# Minibinder mutations at the interface with Nonlabens LptC

The target is the LPS export ABC transporter periplasmic protein LptC from Nonlabens.

Target sequence: METSTNSPIGEVTNMVIKHTDSTRLKLSIAGPVAYDYSNDAFPFTEFPNGVEVKVYEYTNNQQQVTTITANKAYLYDITDMIDMQGDVTIITHDGNTFNGDQLYWDQKNKWVFTHEPWETRLVKNSDASNLGNTSATMLDASEDLKKVNARNPNDTFISNQ

Starting binder: ERVEIEIQFPYKNKNGKTRPVDLVVEAEAVSPARSIALIFRLLNRDDDDDDEDIAAAFVEAVQ

Folding the sequences together gives this model.
Amino acid sequence: METSTNSPIGEVTNMVIKHTDSTRLKLSIAGPVAYDYSNDAFPFTEFPNGVEVKVYEYTNNQQQVTTITANKAYLYDITDMIDMQGDVTIITHDGNTFNGDQLYWDQKNKWVFTHEPWETRLVKNSDASNLGNTSATMLDASEDLKKVNARNPNDTFISNQ
Amino acid sequence: ERVEIEIQFPYKNKNGKTRPVDLVVEAEAVSPARSIALIFRLLNRDDDDDDEDIAAAFVEAVQ
Repeated sequence: METSTNSPIGEVTNMVIKHTDSTRLKLSIAGPVAYDYSNDAFPFTEFPNGVEVKVYEYTNNQQQVTTITANKAYLYDITDMIDMQGDVTIITHDGNTFNGDQLYWDQKNKWVFTHEPWETRLVKNSDASNLGNTSATMLDASEDLKKVNARNPNDTFISNQ
Repeated sequence: ERVEIEIQFPYKNKNGKTRPVDLVVEAEAVSPARSIALIFRLLNRDDDDDDEDIAAAFVEAVQ
């Protein structure tokens, strides 16, 4: 057995972090375990046992929540990138969904992408298109799934914006 | 843009020492990934810092 040369320098149990703007919740990230790998040459935080991200928006004083879950995540602060892995699910406030094996979330540019198999389902507030395509190999989308591009999909849909 | 960041969790360092963290800090907005990383670095810098010391350092670092 080979000893790792890079171990975490800290550990959090039941992590919750919240960002609030003028009394309005903007974002929360939670997980039962987080590991501090800020000692790595390319620093990151690992959520090895699940992560839940909620993104909050407000329209006419009504809170709108998009929920993103995954079995594991890596948060990279140098690039503002989140790599979510395993049973990745997005449910938007208006009921659109994404399911996939992996998803990168580019927080700087506010979009998500993957090269792993995925499917989406658009319900209310969309073109009456239904995307369920496990053979698709690439996705680029906005965080709210209103702008979606897919490569070689069997069930292509038109942008909902 | 300024945001309020709320953190309440125990932090266990590599020596097994656990420190309860209870922070609310108002600072210039940074990404969630950056917020977490910076707080972790501040927690590992000096075992004797209290939450007020960490909050002040966070605000200064993100300006």

All structures and binding effects described here, however plausible, are computed predictions and not measurements.

## The first strand and the helix face

In the binder, E1D+I39Q changes E1, which forms a salt bridge with target K26 near the like-charged D21, and helix residue I39, which grazes target I17. The predicted affinity class is severely compromised, and the starting design remains the parent. No reliable pose emerges. The shorter acid may miss the lysine, or glutamine may destabilize the helix's packing.

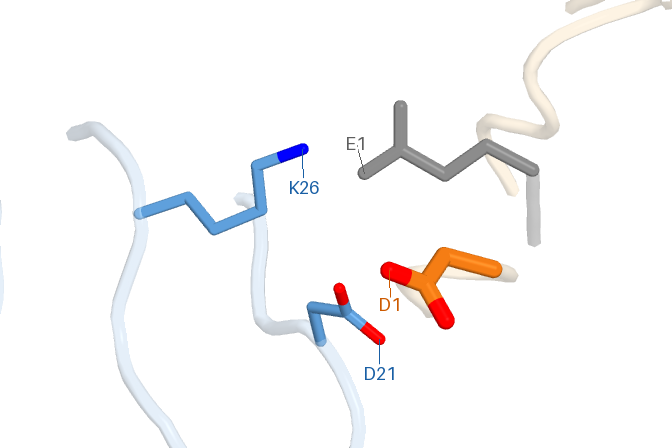
E1D, overlaid on the parent's pose, near target D21 and K26, with the old side chain gray, the new one orange and target residues blue. Throughout, dashed lines are the polar contacts of just the one model drawn; only those that persist from model to model count as bonds in the text.

N13S+F40L alters N13, which brushes target I9 and G10, and F40, which packs against target V12, M15, D36 and T45. The modelled binder holds the target far less firmly. S13 behaves like N13, but L40 retains only D36. Binder N44 loses its hydrogen bond to target D36, although A33 gains a backbone bond to target Q107. Leucine probably leaves this site underfilled, with no polar group to compensate.

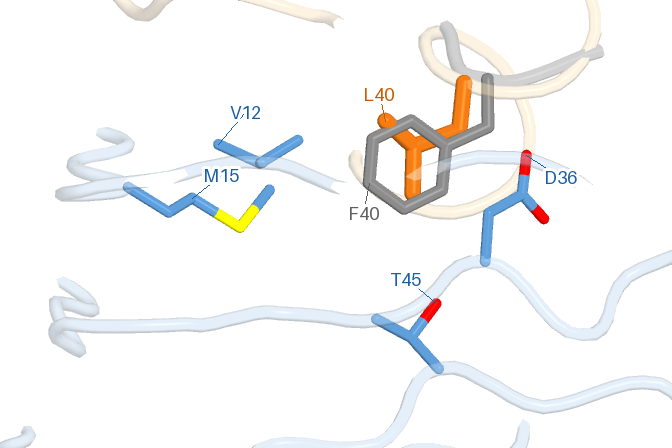
F40L with target V12, M15, D36 and T45.

E6P+K14P replaces two residues whose backbones hydrogen-bond to the target, E6 with K18 and K14 with I9. For predicted binding, the pair is very harmful, and the binder's placement becomes uncertain. Proline lacks an amide hydrogen and restricts the backbone, so it likely disrupts pairing between the strands.

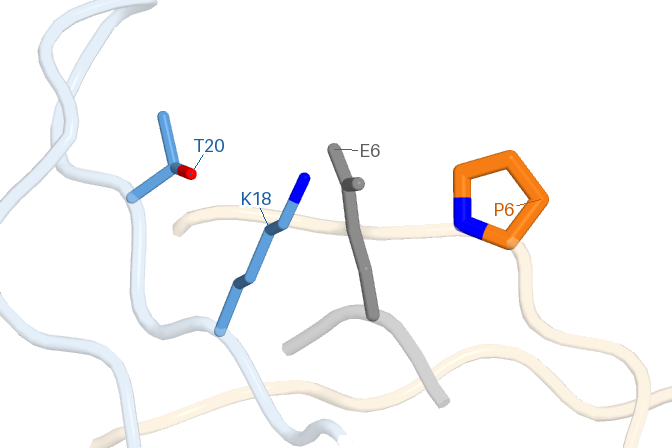
E6P, overlaid on the parent's pose, with target K18 and T20.

E6D+Q8E shortens the acid paired with target K18 and adds a charge at Q8, which lightly contacts target V16. The computed affinity class improves, and this variant becomes the parent. D6 keeps the backbone bond, while E8 only skims target N14 and V16. These contacts do not explain the gain.

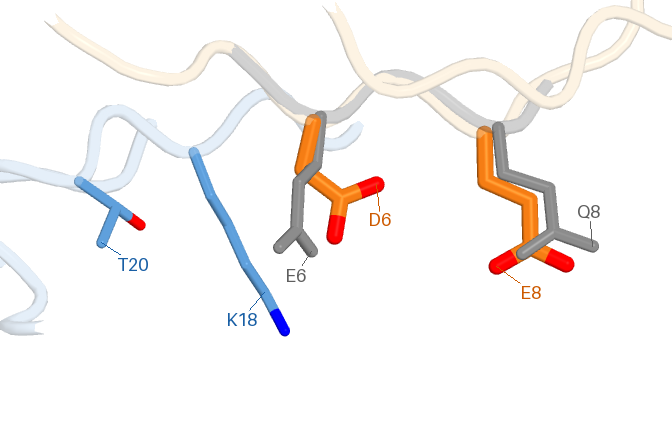
E6D+Q8E with target K18 and T20.

E4I+F9L changes E4, which packs and pairs backbones with target T20, and F9, which rests on target V12 and M15. The binder is expected to hold the target much less firmly. I4 keeps only the backbone bond, and L9 retains both partners. Binder F40 loses target T45 and N44 loses its bond to target D36, suggesting that the smaller residue at position 9 may unsettle the neighboring helix.

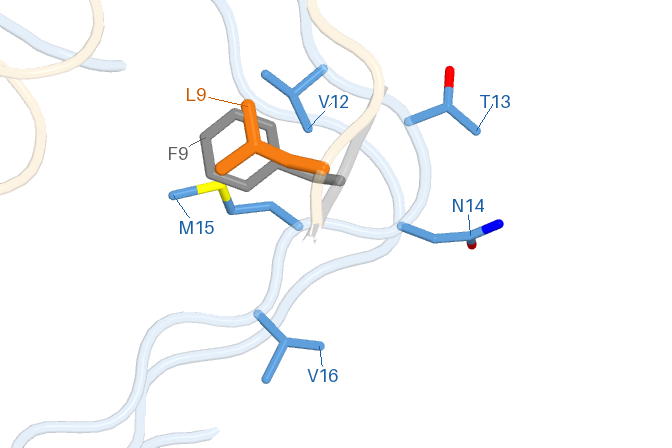
F9L with target V12, T13, N14, M15 and V16.

E8D+F40R shortens E8, at the margin of target N14 and V16, and replaces the ring lying on target V12, D36 and T45. The combination is strongly detrimental to modelled binding and yields no dependable complex. A long, charged arginine plausibly fits poorly in this partly nonpolar site.

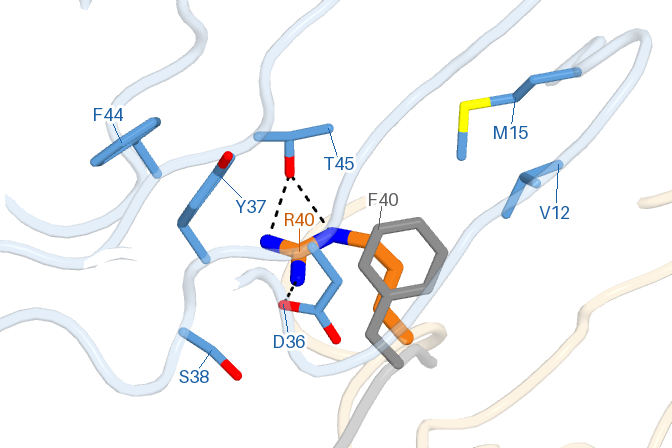
F40R with target V12, M15, D36, Y37, S38, F44 and T45.

## The strand and the start of the helix

E4W+E8Y+S31Y+R34Y introduces four aromatics. In the parent, E4 pairs with target T20, E8 skims target N14 and V16, S31 hydrogen-bonds to target D80 and packs on Q107, and R34 grazes target D77 and D80. Predicted affinity falls sharply, with no credible pose. Crowding at S31 is one possible cause among four simultaneous changes.

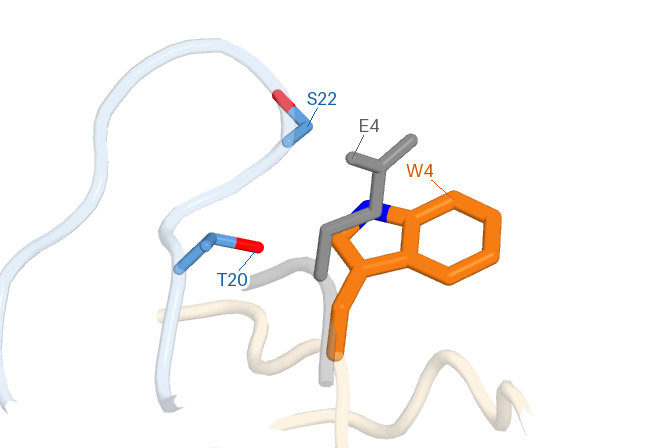
E4W with target T20 and S22.

E1H+P32N removes the binder's salt bridge to target K26 and the proline seated against target H19, L27, I29 and Q107. The predicted hold on the target is far weaker, and the binding mode is unresolved. Polar asparagine likely suits this largely hydrophobic pocket poorly, though the lost charge pair may also matter.

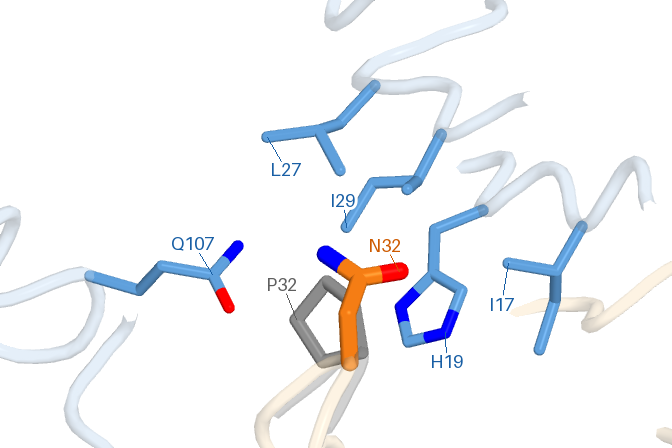
P32N with target I17, H19, L27, I29 and Q107.

## The aromatic site around target D36

Y11Q+F40H replaces Y11, which covers target G10 and hydrogen-bonds to D36, and F40, which contacts target V12, D36 and T45. For computed binding, the pair is highly damaging, leaving no trustworthy pose. Shrinking both neighboring aromatics at once may remove too much nonpolar surface.

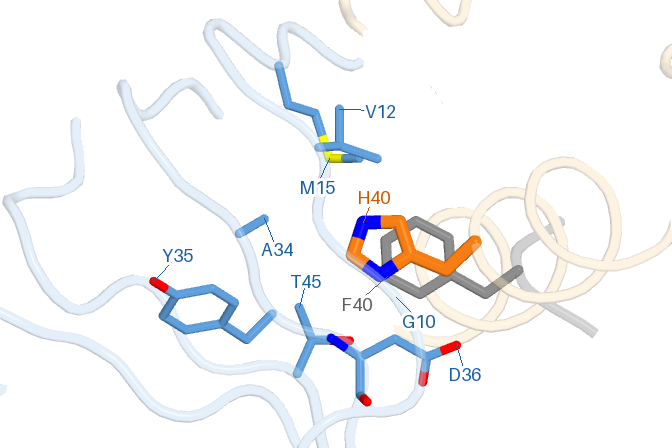
F40H with target G10, V12, M15, A34, Y35, D36 and T45.

E4L+Y11F+A27I+P32I changes E4 beside target T20, Y11 at target G10 and D36, A27 with no stable target contact, and P32 in the pocket around target L27. The modelled affinity class is badly compromised, and the binder finds no well-defined position. F11 lacks the hydroxyl for bonding to D36, and I27 could strain the binder's fold, but no single mutation can be blamed.

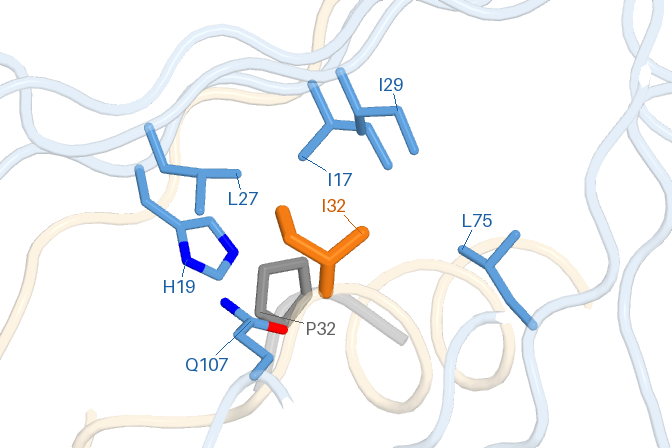
P32I with target I17, H19, L27, I29, L75 and Q107.

## Contacts near target I17 and D77

I7V+A37K trims I7, which packs on target I17, and lengthens A37, which sits against target D77. The binder is predicted to hold the target far more weakly, with no settled pose. Although lysine could pair with D77, any such benefit may be outweighed by burying its charge or by reduced packing at position 7.

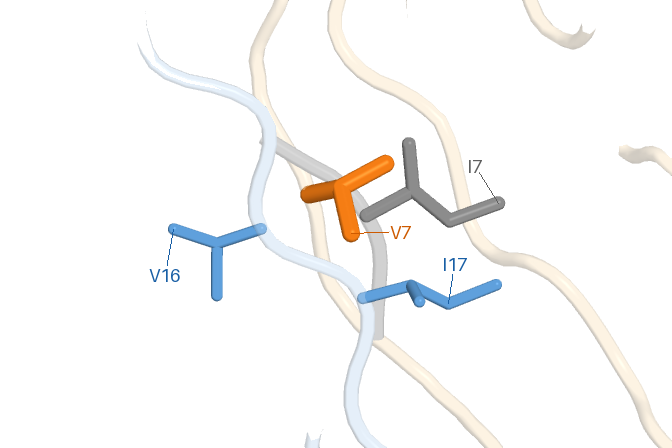
I7V, overlaid on the parent's pose, with target V16 and I17.

R2K+I5V makes conservative changes at R2, marginally touching target D21, and I5, packed against target I17 and H19. The effect on predicted binding is harmful. Both new residues keep the same partners, so the contacts offer little explanation, though valine may fill the space less snugly.

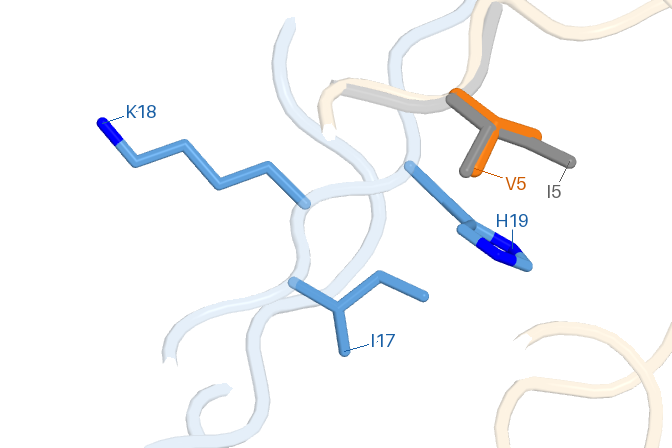
I5V with target I17, K18 and H19.

D6M+A37F replaces D6, backbone-bonded to target K18, and A37, beside target D77. Computed affinity drops steeply. F37 reaches target S38 and P43 as well as D77, but M6 loses the backbone bond and only grazes target V16, I17 and K18. Loosened strand pairing probably outweighs the added helix packing.

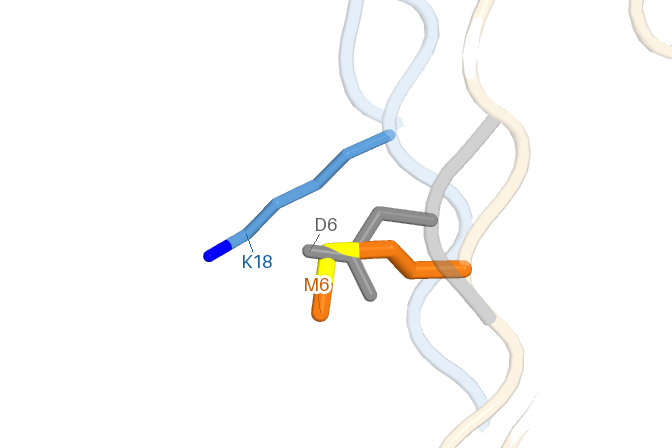
D6M with target K18.

## Strand pairing and the helix pockets

P10T+A33V changes P10, which barely meets target E11, V12 and T13, and A33, which packs on target L75. The modelled binder holds the target more firmly and becomes the parent. T10 forms a backbone bond with target T13, E8 gains one with target V16, and V33 contacts target L75, Y76, D77 and I82. Binder I7 and F40 pick up target M15, while S31 and I36 lose some packing. Restoring an amide hydrogen likely extends strand pairing, and valine likely fills the helix site better, but their contributions are not separated.

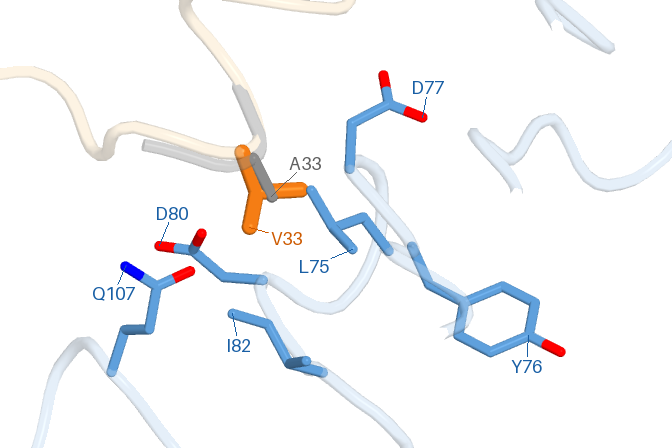
A33V with target L75, Y76, D77, D80, I82 and Q107.

K12R+K14A+P32I+A37Y alters K12 and K14, backbone-bonded to target E11 and I9 respectively, P32 against target H19, L27, I29 and Q107, and A37 against target D77. For predicted binding, the set is beneficial and is carried forward. Both backbone bonds persist, and R12 adds a salt bridge to E11. I32 adds packing on target I17 and a backbone bond to Q107, while Y37 extends to target S38 and P43. Binder R34 bridges to target D77 and R41 bonds to target S38, though I5 and I7 each lose a packing partner. Fuller packing and new charge pairs plausibly share the credit. P32I also appeared in a much weaker variant, so the accompanying mutations matter.

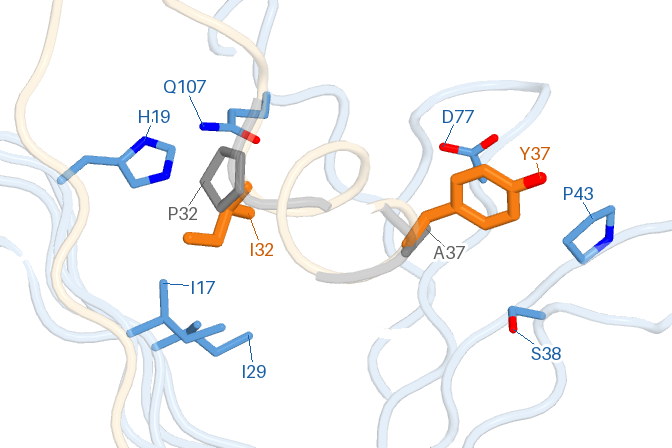
P32I+A37Y with target I17, H19, I29, S38, P43, D77 and Q107.

R2H+S35H changes R2, at the fringe of target D21, and S35, hydrogen-bonded to target H19. The predicted affinity class is essentially unaltered, and the parent is retained. H35 keeps the bond and adds packing on H19, while H2 remains peripheral. Position 35 appears to accept either hydrogen-bonding side chain.

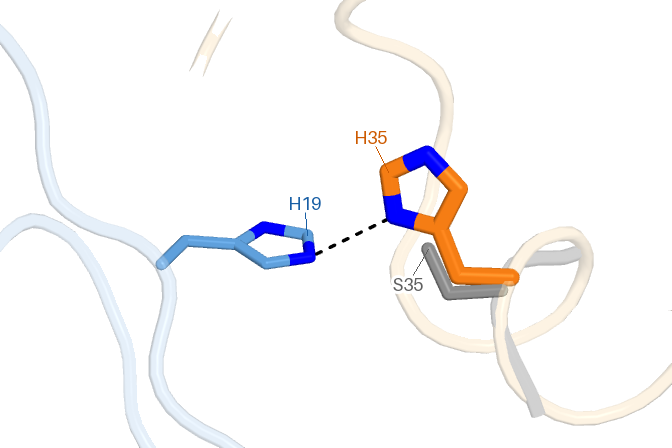
S35H with target H19.

R34T+Y37F+N44D+D46G changes R34, salt-bridged to target D77, Y37 on target S38, P43 and D77, N44, which packs on target I9 and bonds to D36, and D46, which has no lasting target contact. The binder is expected to hold the target less firmly. F37 adds target F44, but the R34 and N44 interactions disappear, as does the bond from binder R41 to target S38. These losses, and an acid placed near target D36, probably account for the decline.

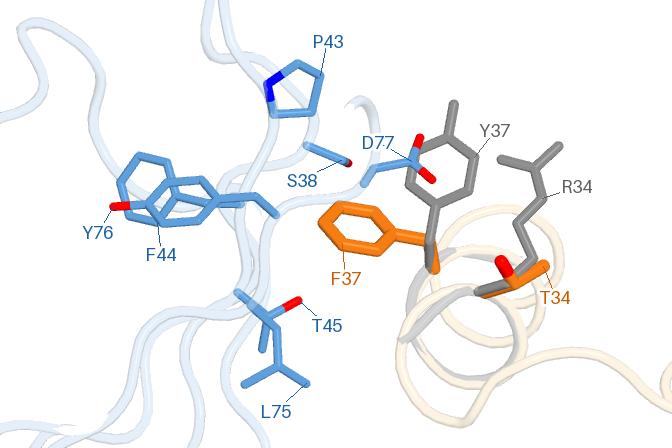
R34T+Y37F with target S38, P43, F44, T45, L75, Y76 and D77.

## Target K18 and the surface around T45

D6E+F40Q restores glutamate opposite target K18 and replaces the ring covering target V12, M15, D36 and T45. For modelled binding, the pair is largely inconsequential, so the parent stays. E6 keeps the backbone bond and packs on K18. Q40 gives up V12 and M15 but retains D36 and hydrogen-bonds to T45. That bond, which leucine cannot supply, may offset the lost packing, as may the new E6 contact or the parent's stronger interface.

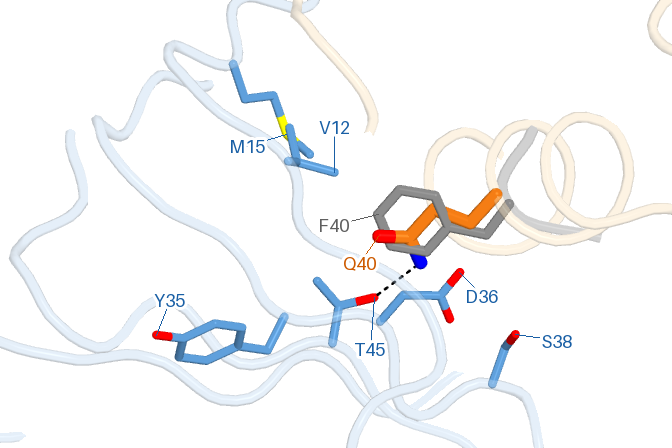
F40Q with target V12, M15, Y35, D36, S38 and T45.

E4R+D6N+I7R+F40W changes E4 and D6, paired with target T20 and K18, I7 on target I17, and F40 on target V12, M15, D36 and T45. The computed affinity class is greatly compromised, and no convincing pose remains. Arginine against nonpolar I17, added positive charge near K18 and an oversized ring are all possible causes.

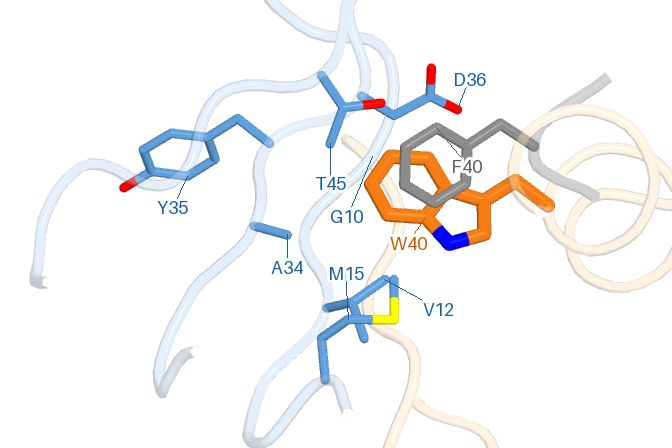
F40W with target G10, V12, M15, A34, Y35, D36 and T45.

## What the target favors

The best design carries E6D+Q8E+P10T+K12R+K14A+P32I+A33V+A37Y. It has a confidently modelled interface and is predicted to bind far better than the starting design.

Best binder: ERVEIDIEFTYRNANGKTRPVDLVVEAEAVSIVRSIYLIFRLLNRDDDDDDEDIAAAFVEAVQ

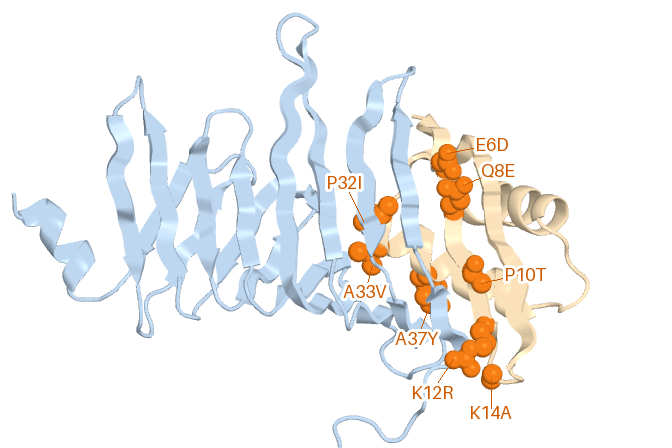
The whole complex, with the target pale blue, the binder pale orange and side chains that differ from the start as orange spheres.

The predictions favor continuous backbone pairing between binder positions 4, 6, 8, 10, 12 and 14 and the target strand from T20 back to I9. Along it, they favor an acid at position 6, hydrophobic I5, I7 and F9 against target H19, I17, V12 and M15, Y11 bonded to target D36, and R12 paired with target E11.

On the helix, they favor branched hydrophobic residues at 32, 33 and 36, facing the target surfaces around L27, L75 and M15, and an aromatic at 37 over target S38 and P43. Polar support comes from binder S31, R34, S35, R41 and N44, which engage target D80, D77, H19, S38 and D36 respectively. Position 40 suits phenylalanine, with glutamine tolerated in one combination.

The predictions disfavor proline in the pairing strand, smaller side chains at 5, 7 and 9, charged or polar residues at 7 and 32, and loss of the bonds to target D36. They also disfavor leucine, arginine, histidine and tryptophan at 40. Because every variant combines mutations, these preferences for individual positions remain inferences.